Designing a minibinder against a phage head-tail adaptor

The target is a putative SPP1-family phage head-tail adaptor from Thermoactinomycetaceae, or possibly one domain of it. Its binding site combines a short helix near the N terminus, a face of beta strands and the adjoining loops, and offers both hydrophobic and charged side chains.

Target sequence: MSIERFFVPGFELWRYTESSDELGNQVKVWSKVADLVGIMDAVTGTEQQVANAPQVTATHMFFTYADTNIREKDRIRYKCKEYNILFIDDPMNYGRFLQVSLELIR

Starting minibinder, 88 residues long: SDSLSEEDREKVSSFLAEVMRYAKEGKSSQADIDRFFSLVDSMSDSEVKEVYERYMKRKNAPGGIEGMSNAEIVRFILREMADVAAGR

All structures and binding changes here are computed rather than measured, and reflect how favorable each design's predicted interface looks.

The binder meets the target mainly through its first two helices. Binder Val12, Leu16, Phe36, Phe37 and Val40 gather around target Ile3 and Phe6, while binder Ala17, Met20 and Arg21 lie across the strands. Each design below makes one or more swaps in the parent, meaning the best design so far.

Do L4A and E18D together impair binding to the target?

Result: Yes, predicted binding is impaired, and the starting design remains the parent. Binder Leu4, in the opening loop, only grazes target Phe6, and alanine has no lasting contact. On helix 1, aspartate loses the packing of Glu18 against target Asp41 but keeps a negative charge near it. Giving up contact without relieving the repulsion may be the cost, though neither swap is tested alone.

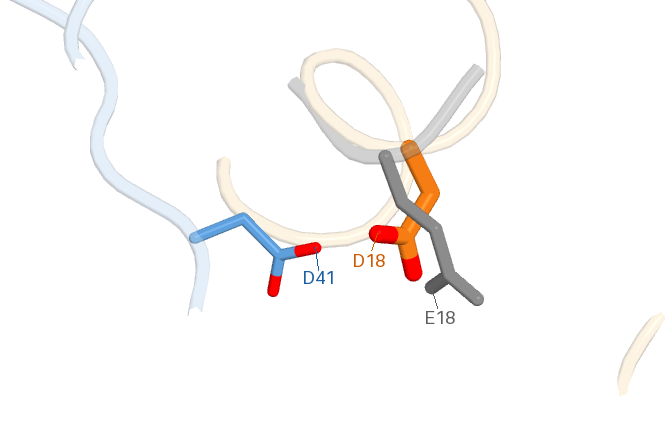
E18D beside target Asp41, with the old side chain in gray, the new one in orange and the target in blue. These views use one predicted model apiece and draw its polar contacts as dashes; some don't hold up in repeat predictions, and the text doesn't count them.

Is the effect of V12A, L16Y and I33L on affinity positive, negative or null?

Result: Strongly negative in the prediction, so the swaps are dropped. In the parent, binder Val12 rests against target Phe6, Leu16 against target Ile3 and Phe6, and Ile33 against target Met92. The new design cannot be placed reliably, so its contacts are unknown. Shrinking one hydrophobic side chain while enlarging its neighbor plausibly spoils the fit around target Phe6.

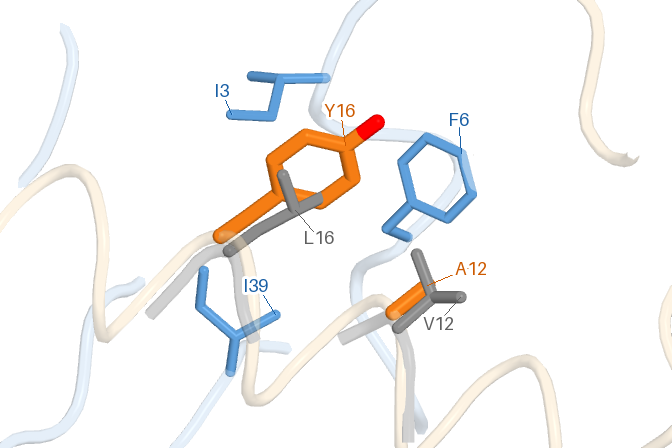
L16Y and V12A with target Ile3, Phe6 and Ile39.

With R9V and M20Y, does the binder become less sticky toward the target?

Result: Yes, it is predicted to be less sticky, and the parent stays. Binder position 9 only skims the target with either residue. Binder Met20 nestles among target Phe63, Met92 and Phe97, whereas tyrosine keeps only Phe63. A flexible methionine may fill this hydrophobic patch better than a rigid ring with a polar tip, although R9V could share the blame.

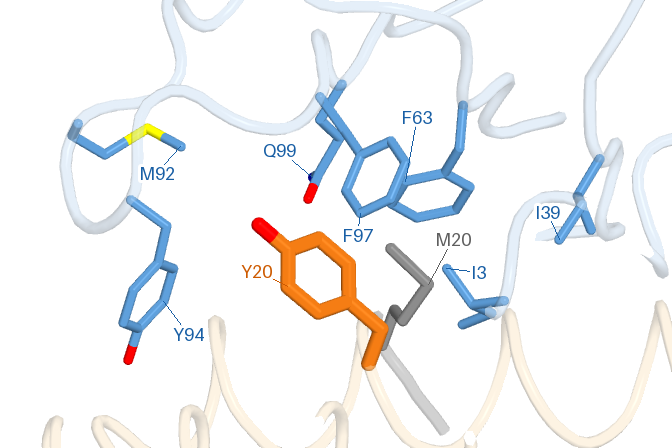
M20Y among target residues including Phe63, Met92 and Phe97.

Relative to the parent, is the E25L design a tighter or a looser binder?

Result: Neither; its computed affinity is about the same, and the swap is not kept. Binder Glu25, on helix 1, only brushes target Glu47 and Met61, and leucine finds no regular partner. A greasier side chain is unlikely to help where it has nothing to cover.

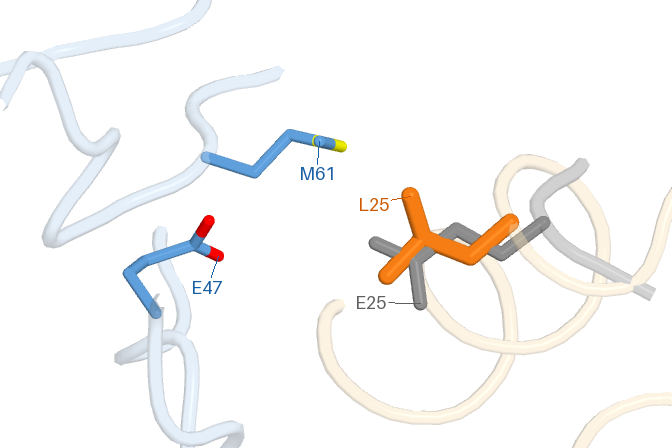
E25L with target Glu47 and Met61.

How does K24S affect this binder compared with the parent?

Result: It is predicted to outperform the parent, and K24S is carried forward. Binder Lys24, on helix 1, forms a salt bridge with target Asp89 and leans on target Gln99. Serine gives up the bridge and hydrogen bonds to Gln99. An exposed salt bridge can be worth little once the cost of ordering and dehydrating a long lysine is paid, which may explain why a small residue does better.

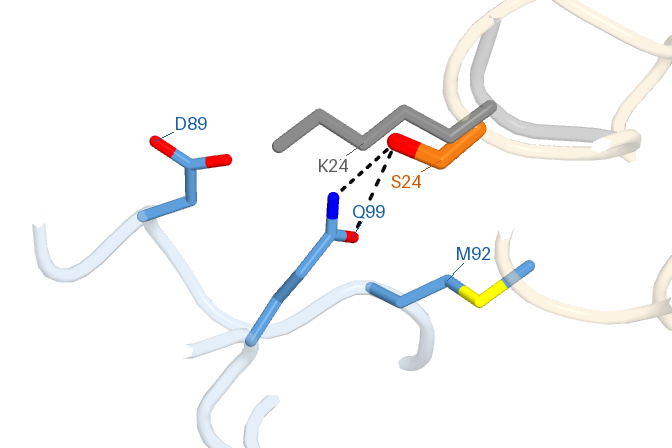
K24S with target Asp89, Met92 and Gln99.

If the S24G design were made, would it lose grip on the target?

Result: No, its grip is expected to stay about the same, and the parent keeps Ser24. Glycine loses the hydrogen bond to target Gln99 and scarcely reaches target Pro91. This suggests that the previous gain owes more to removing lysine than to adding serine's hydrogen bond.

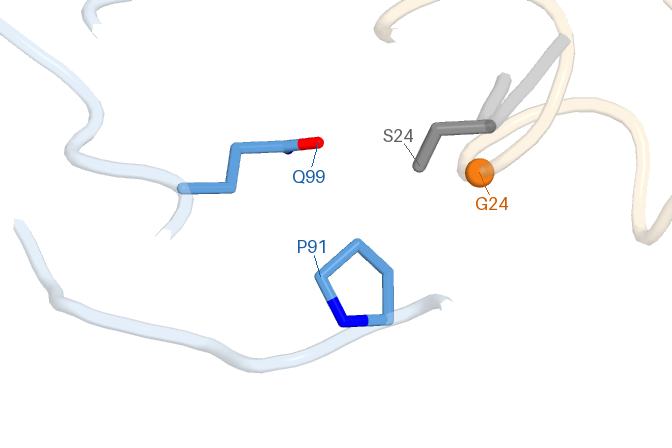
S24G with target Pro91 and Gln99.

Does F36N impair binding to the target?

Result: Yes, modelled binding is impaired, so Phe36 stays. This ring on binder helix 2 lies against target Ile3. The smaller, polar asparagine makes no lasting contact, and binder Ile33 also loses touch with target Met92. The likely lesson is that target Ile3 needs hydrophobic cover.

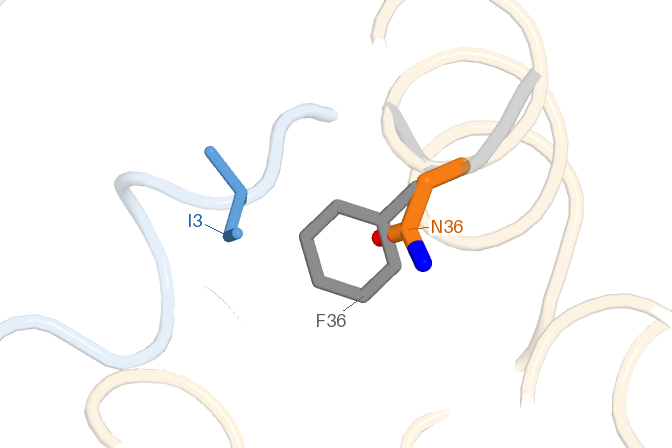
F36N beside target Ile3.

Is the combined effect of Y22L, D45N and N70S positive, negative or null?

Result: Positive for predicted affinity, and all three swaps enter the parent. Binder positions 22 and 70 have no sustained target contact on either side of this comparison. On helix 3, Asn45 replaces the salt bridge from Asp45 to target Arg5 with a hydrogen bond and still touches target Phe6. Elsewhere, binder Arg9 gains a hydrogen bond to the backbone of target Phe7, and the backbones of binder Asp41 and target Met1 form another. A better seat on the target's N-terminal segment may account for the gain, but no single swap can claim it.

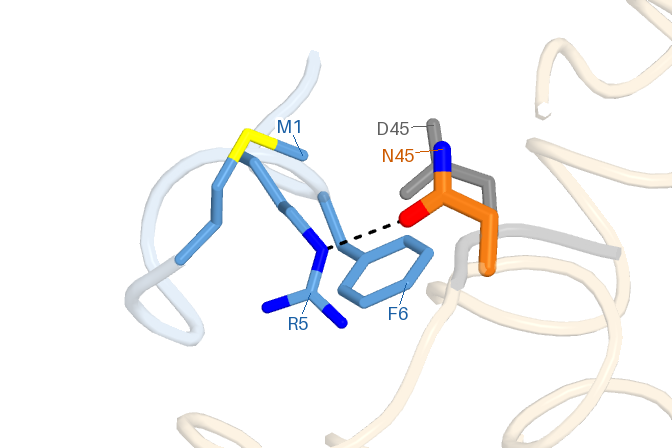
D45N with target Met1, Arg5 and Phe6.

With I33L alone, does the binder become less sticky?

Result: No, it is predicted to be about equally sticky, and Ile33 is retained. In the parent, this helix 2 residue touches target Tyr94. Leucine reaches target Met92 as well, and binder Arg21 gains a salt bridge to target Glu47, without evident benefit. The earlier loss with V12A, L16Y and I33L therefore probably comes from helix 1.

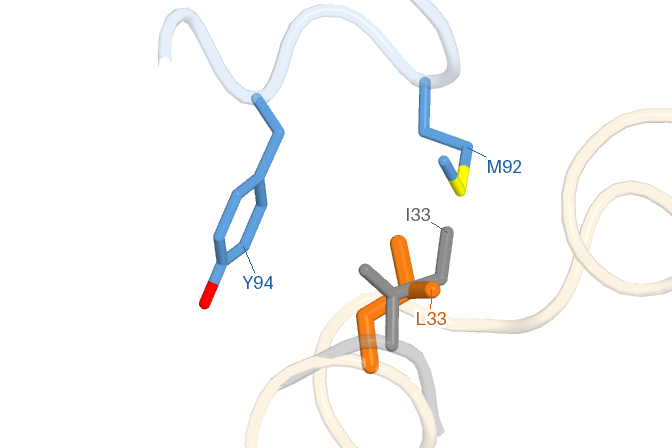
I33L with target Met92 and Tyr94.

Is the design with V12L, A17R and M20T a tighter or a looser binder than the parent?

Result: Far looser by prediction, and it is discarded. In the parent, binder Val12 meets target Phe6, and binder Met20 meets target Phe63 and Phe97. Binder Ala17 is tucked against target Ile39, Met40, Asp41 and Phe63. No trustworthy arrangement emerges for the new complex. Arginine probably cannot fit in alanine's space, though the other swaps may also hurt.

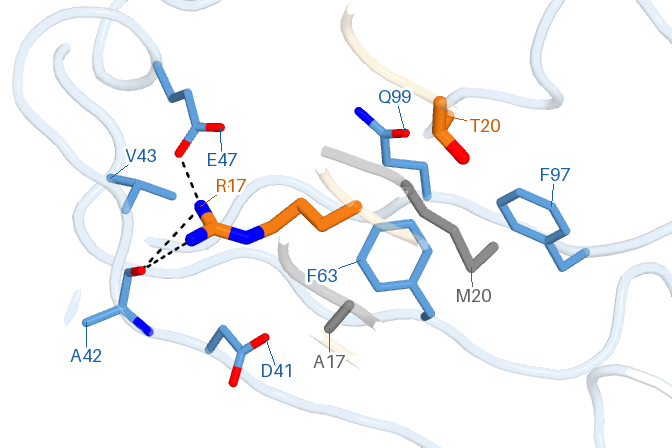
A17R and M20T with target residues including Asp41, Glu47, Phe63 and Phe97.

How does the L16F design compare with the parent?

Result: It is predicted to underperform by a wide margin, so Leu16 stays. Both side chains, in the middle of binder helix 1, contact target Ile3 and Phe6, so the contacts alone do not explain the loss. One reasonable inference is that the space suits branched leucine but not a larger, flat ring.

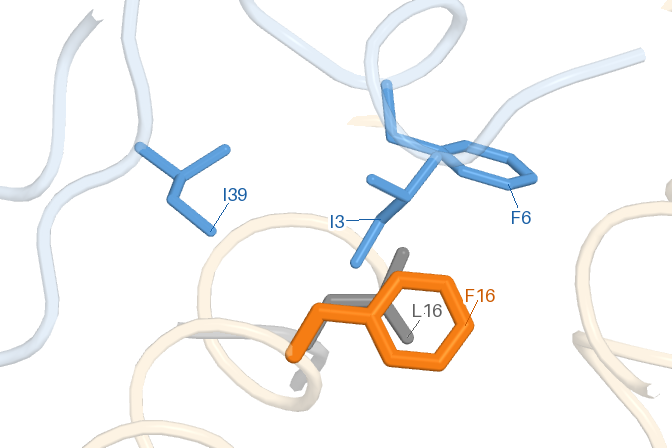
L16F with target Ile3, Phe6 and Ile39.

If F37H and M43D were made together, would the binder lose grip?

Result: Yes, its grip is expected to loosen, and neither swap is kept. On helix 2, histidine retains the contacts of Phe37 with target Ile3 and Phe97 and adds a backbone hydrogen bond to target Ser2. Binder loop position 43 keeps its backbone bond to target Arg5, but the one between binder Asp41 and target Met1 disappears. That loss, or the cost of putting polar groups in place of hydrophobic ones, may be responsible.

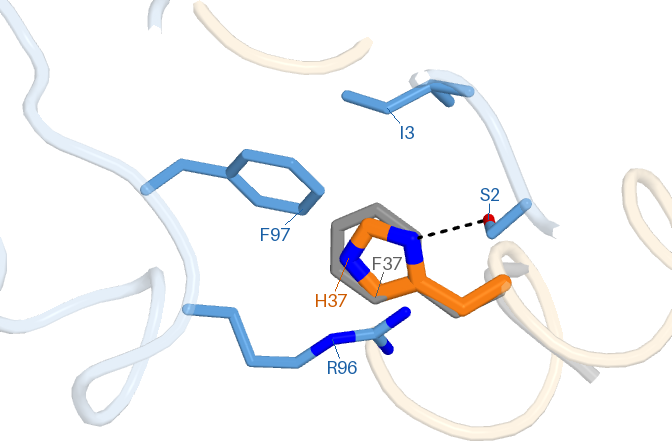
F37H with target Ser2, Ile3, Arg96 and Phe97.

Does A71L impair binding to the target?

Result: No; predicted binding is left essentially intact, and the parent is unchanged. Binder position 71 lies on helix 4, where neither alanine nor leucine engages the target. Binder Arg21 loses contact with target Val43, apparently at little cost.

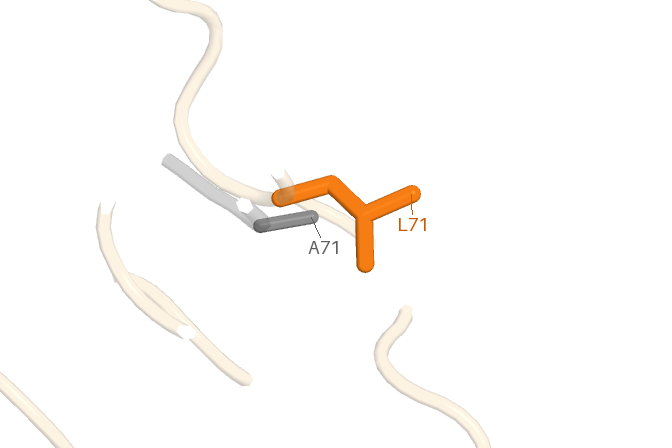
A71L, with no target residue near enough to be drawn.

Is the effect of S24V and D41P on affinity positive, negative or null?

Result: The computed effect is strongly negative, and both swaps are dropped. Valine trades the hydrogen bond of binder Ser24 for packing against target Pro91 and Gln99. On helix 2, proline touches target Met1 and Ser2 but loses the backbone hydrogen bond that binder Asp41 makes with Met1. Proline lacks an amide hydrogen and tends to distort helices, making it the likelier culprit, though the pair is never separated.

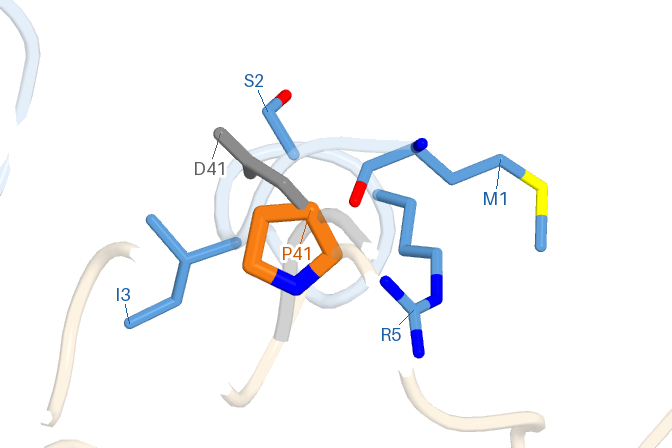
D41P with target Met1, Ser2, Ile3 and Arg5.

With L16Y, Q30F and D41E, does the binder become less sticky?

Result: Yes, it is predicted to be much less sticky, and the parent stands. Before the swaps, binder Leu16 contacts target Ile3 and Phe6, while binder Gln30 and Asp41 contact target Tyr94 and Met1, respectively. Afterward the binder's position is too uncertain to read contacts from. Suspicion falls on L16Y, since another aromatic residue at that position is enough by itself to cause a large predicted loss.

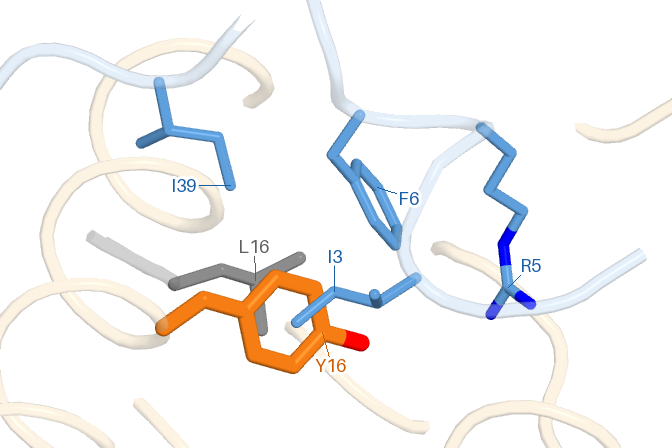
L16Y with target Ile3, Arg5, Phe6 and Ile39.

Relative to the parent, do S14W and A17L give a tighter or a looser binder?

Result: A much looser one in the model, so neither swap is retained. Binder Ser14 hardly reaches the target, whereas tryptophan rests against target Asp41. Leucine keeps the neighbors of binder Ala17 and adds target Met61. However, binder Glu10 loses its salt bridge to target Lys79, and binder Ser13 loses its hydrogen bond to the backbone of target Phe6. The added bulk seems to shift helix 1, buying local contact at the expense of the wider fit.

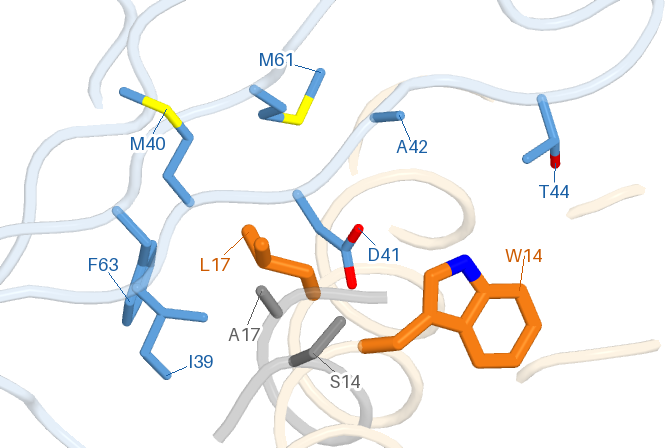
A17L and S14W with target residues including Ile39, Met40, Asp41, Met61 and Phe63.

How does S24T affect this binder compared with the parent?

Result: It is predicted to roughly match the parent, which keeps Ser24. Threonine preserves the hydrogen bond to target Gln99 and adds packing against that residue and target Pro91, while binder Gln30 loses contact with target Tyr94. Position 24 appears to accept several small residues.

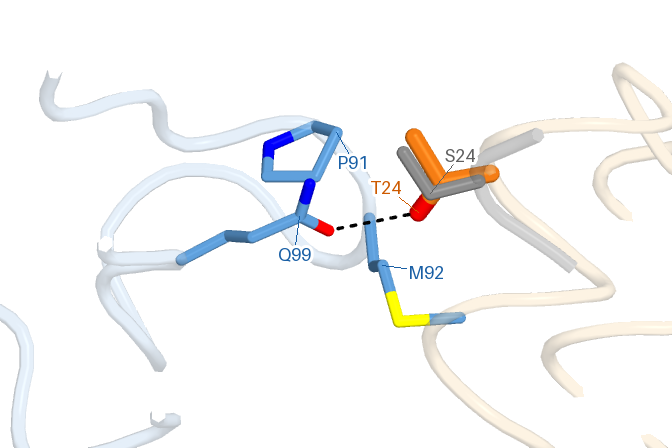
S24T with target Pro91, Met92 and Gln99.

If the design with E18R and F76W were made, would it lose grip on the target?

Result: No, its grip is predicted to tighten, and both swaps are kept. Binder Glu18 holds a negative charge close to target Asp41. Arginine turns that repulsion into a salt bridge and also hydrogen bonds to the backbone of target Ala42. Nearby, binder Ser14 gains a hydrogen bond to the backbone of target Met40, and binder Arg21 a salt bridge to target Glu47. Position 76, on helix 4, has no lasting target contact with either ring, so the charge reversal is the more plausible cause, although it is not tested alone.

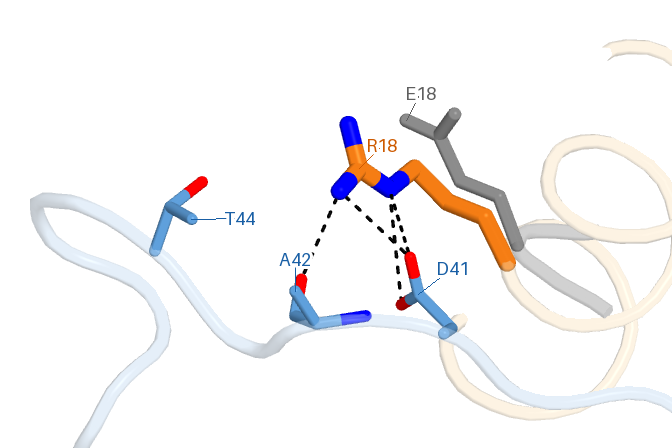
E18R with target Asp41, Ala42 and Thr44.

This last design is the best overall and is predicted to bind far better than the start. It carries E18R, Y22L, K24S, D45N, N70S and F76W.

Final sequence: SDSLSEEDREKVSSFLARVMRLASEGKSSQADIDRFFSLVDSMSNSEVKEVYERYMKRKNAPGGIEGMSSAEIVRWILREMADVAAGR

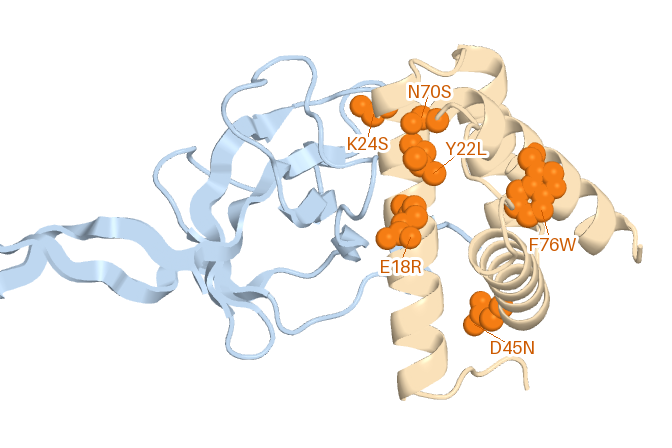
The whole final complex, with the target in pale blue, the binder in pale orange and the side chains that differ from the start as orange spheres.

What does this target want from a binder? The predictions favor a closely fitted hydrophobic center. Binder Val12, Leu16, Phe36, Phe37, Val40 and Val48 surround target Ile3 and Phe6, and single swaps support leucine at 16 and a hydrophobic residue at 36 most directly. Against the target's strands, combined swaps suggest keeping a tiny side chain at binder position 17 and a flexible, nonpolar one at 20.

Around that center, the predictions favor binder arginines at 18 and 21 facing the acidic patch of target Asp41 and Glu47, and a small residue such as serine, glycine or threonine at 24. The best design also pairs binder Glu10 with target Lys79, and holds the target's N-terminal segment through binder Asn45 and backbone hydrogen bonds from positions 40, 41 and 43. The predictions argue against aromatic rings at binder position 16 and a small polar residue at 36. With less certainty, because those swaps come in groups, they also argue against bulk at 17, negative charge at 18, polar replacements at 20, 37 and 43, and proline at 41.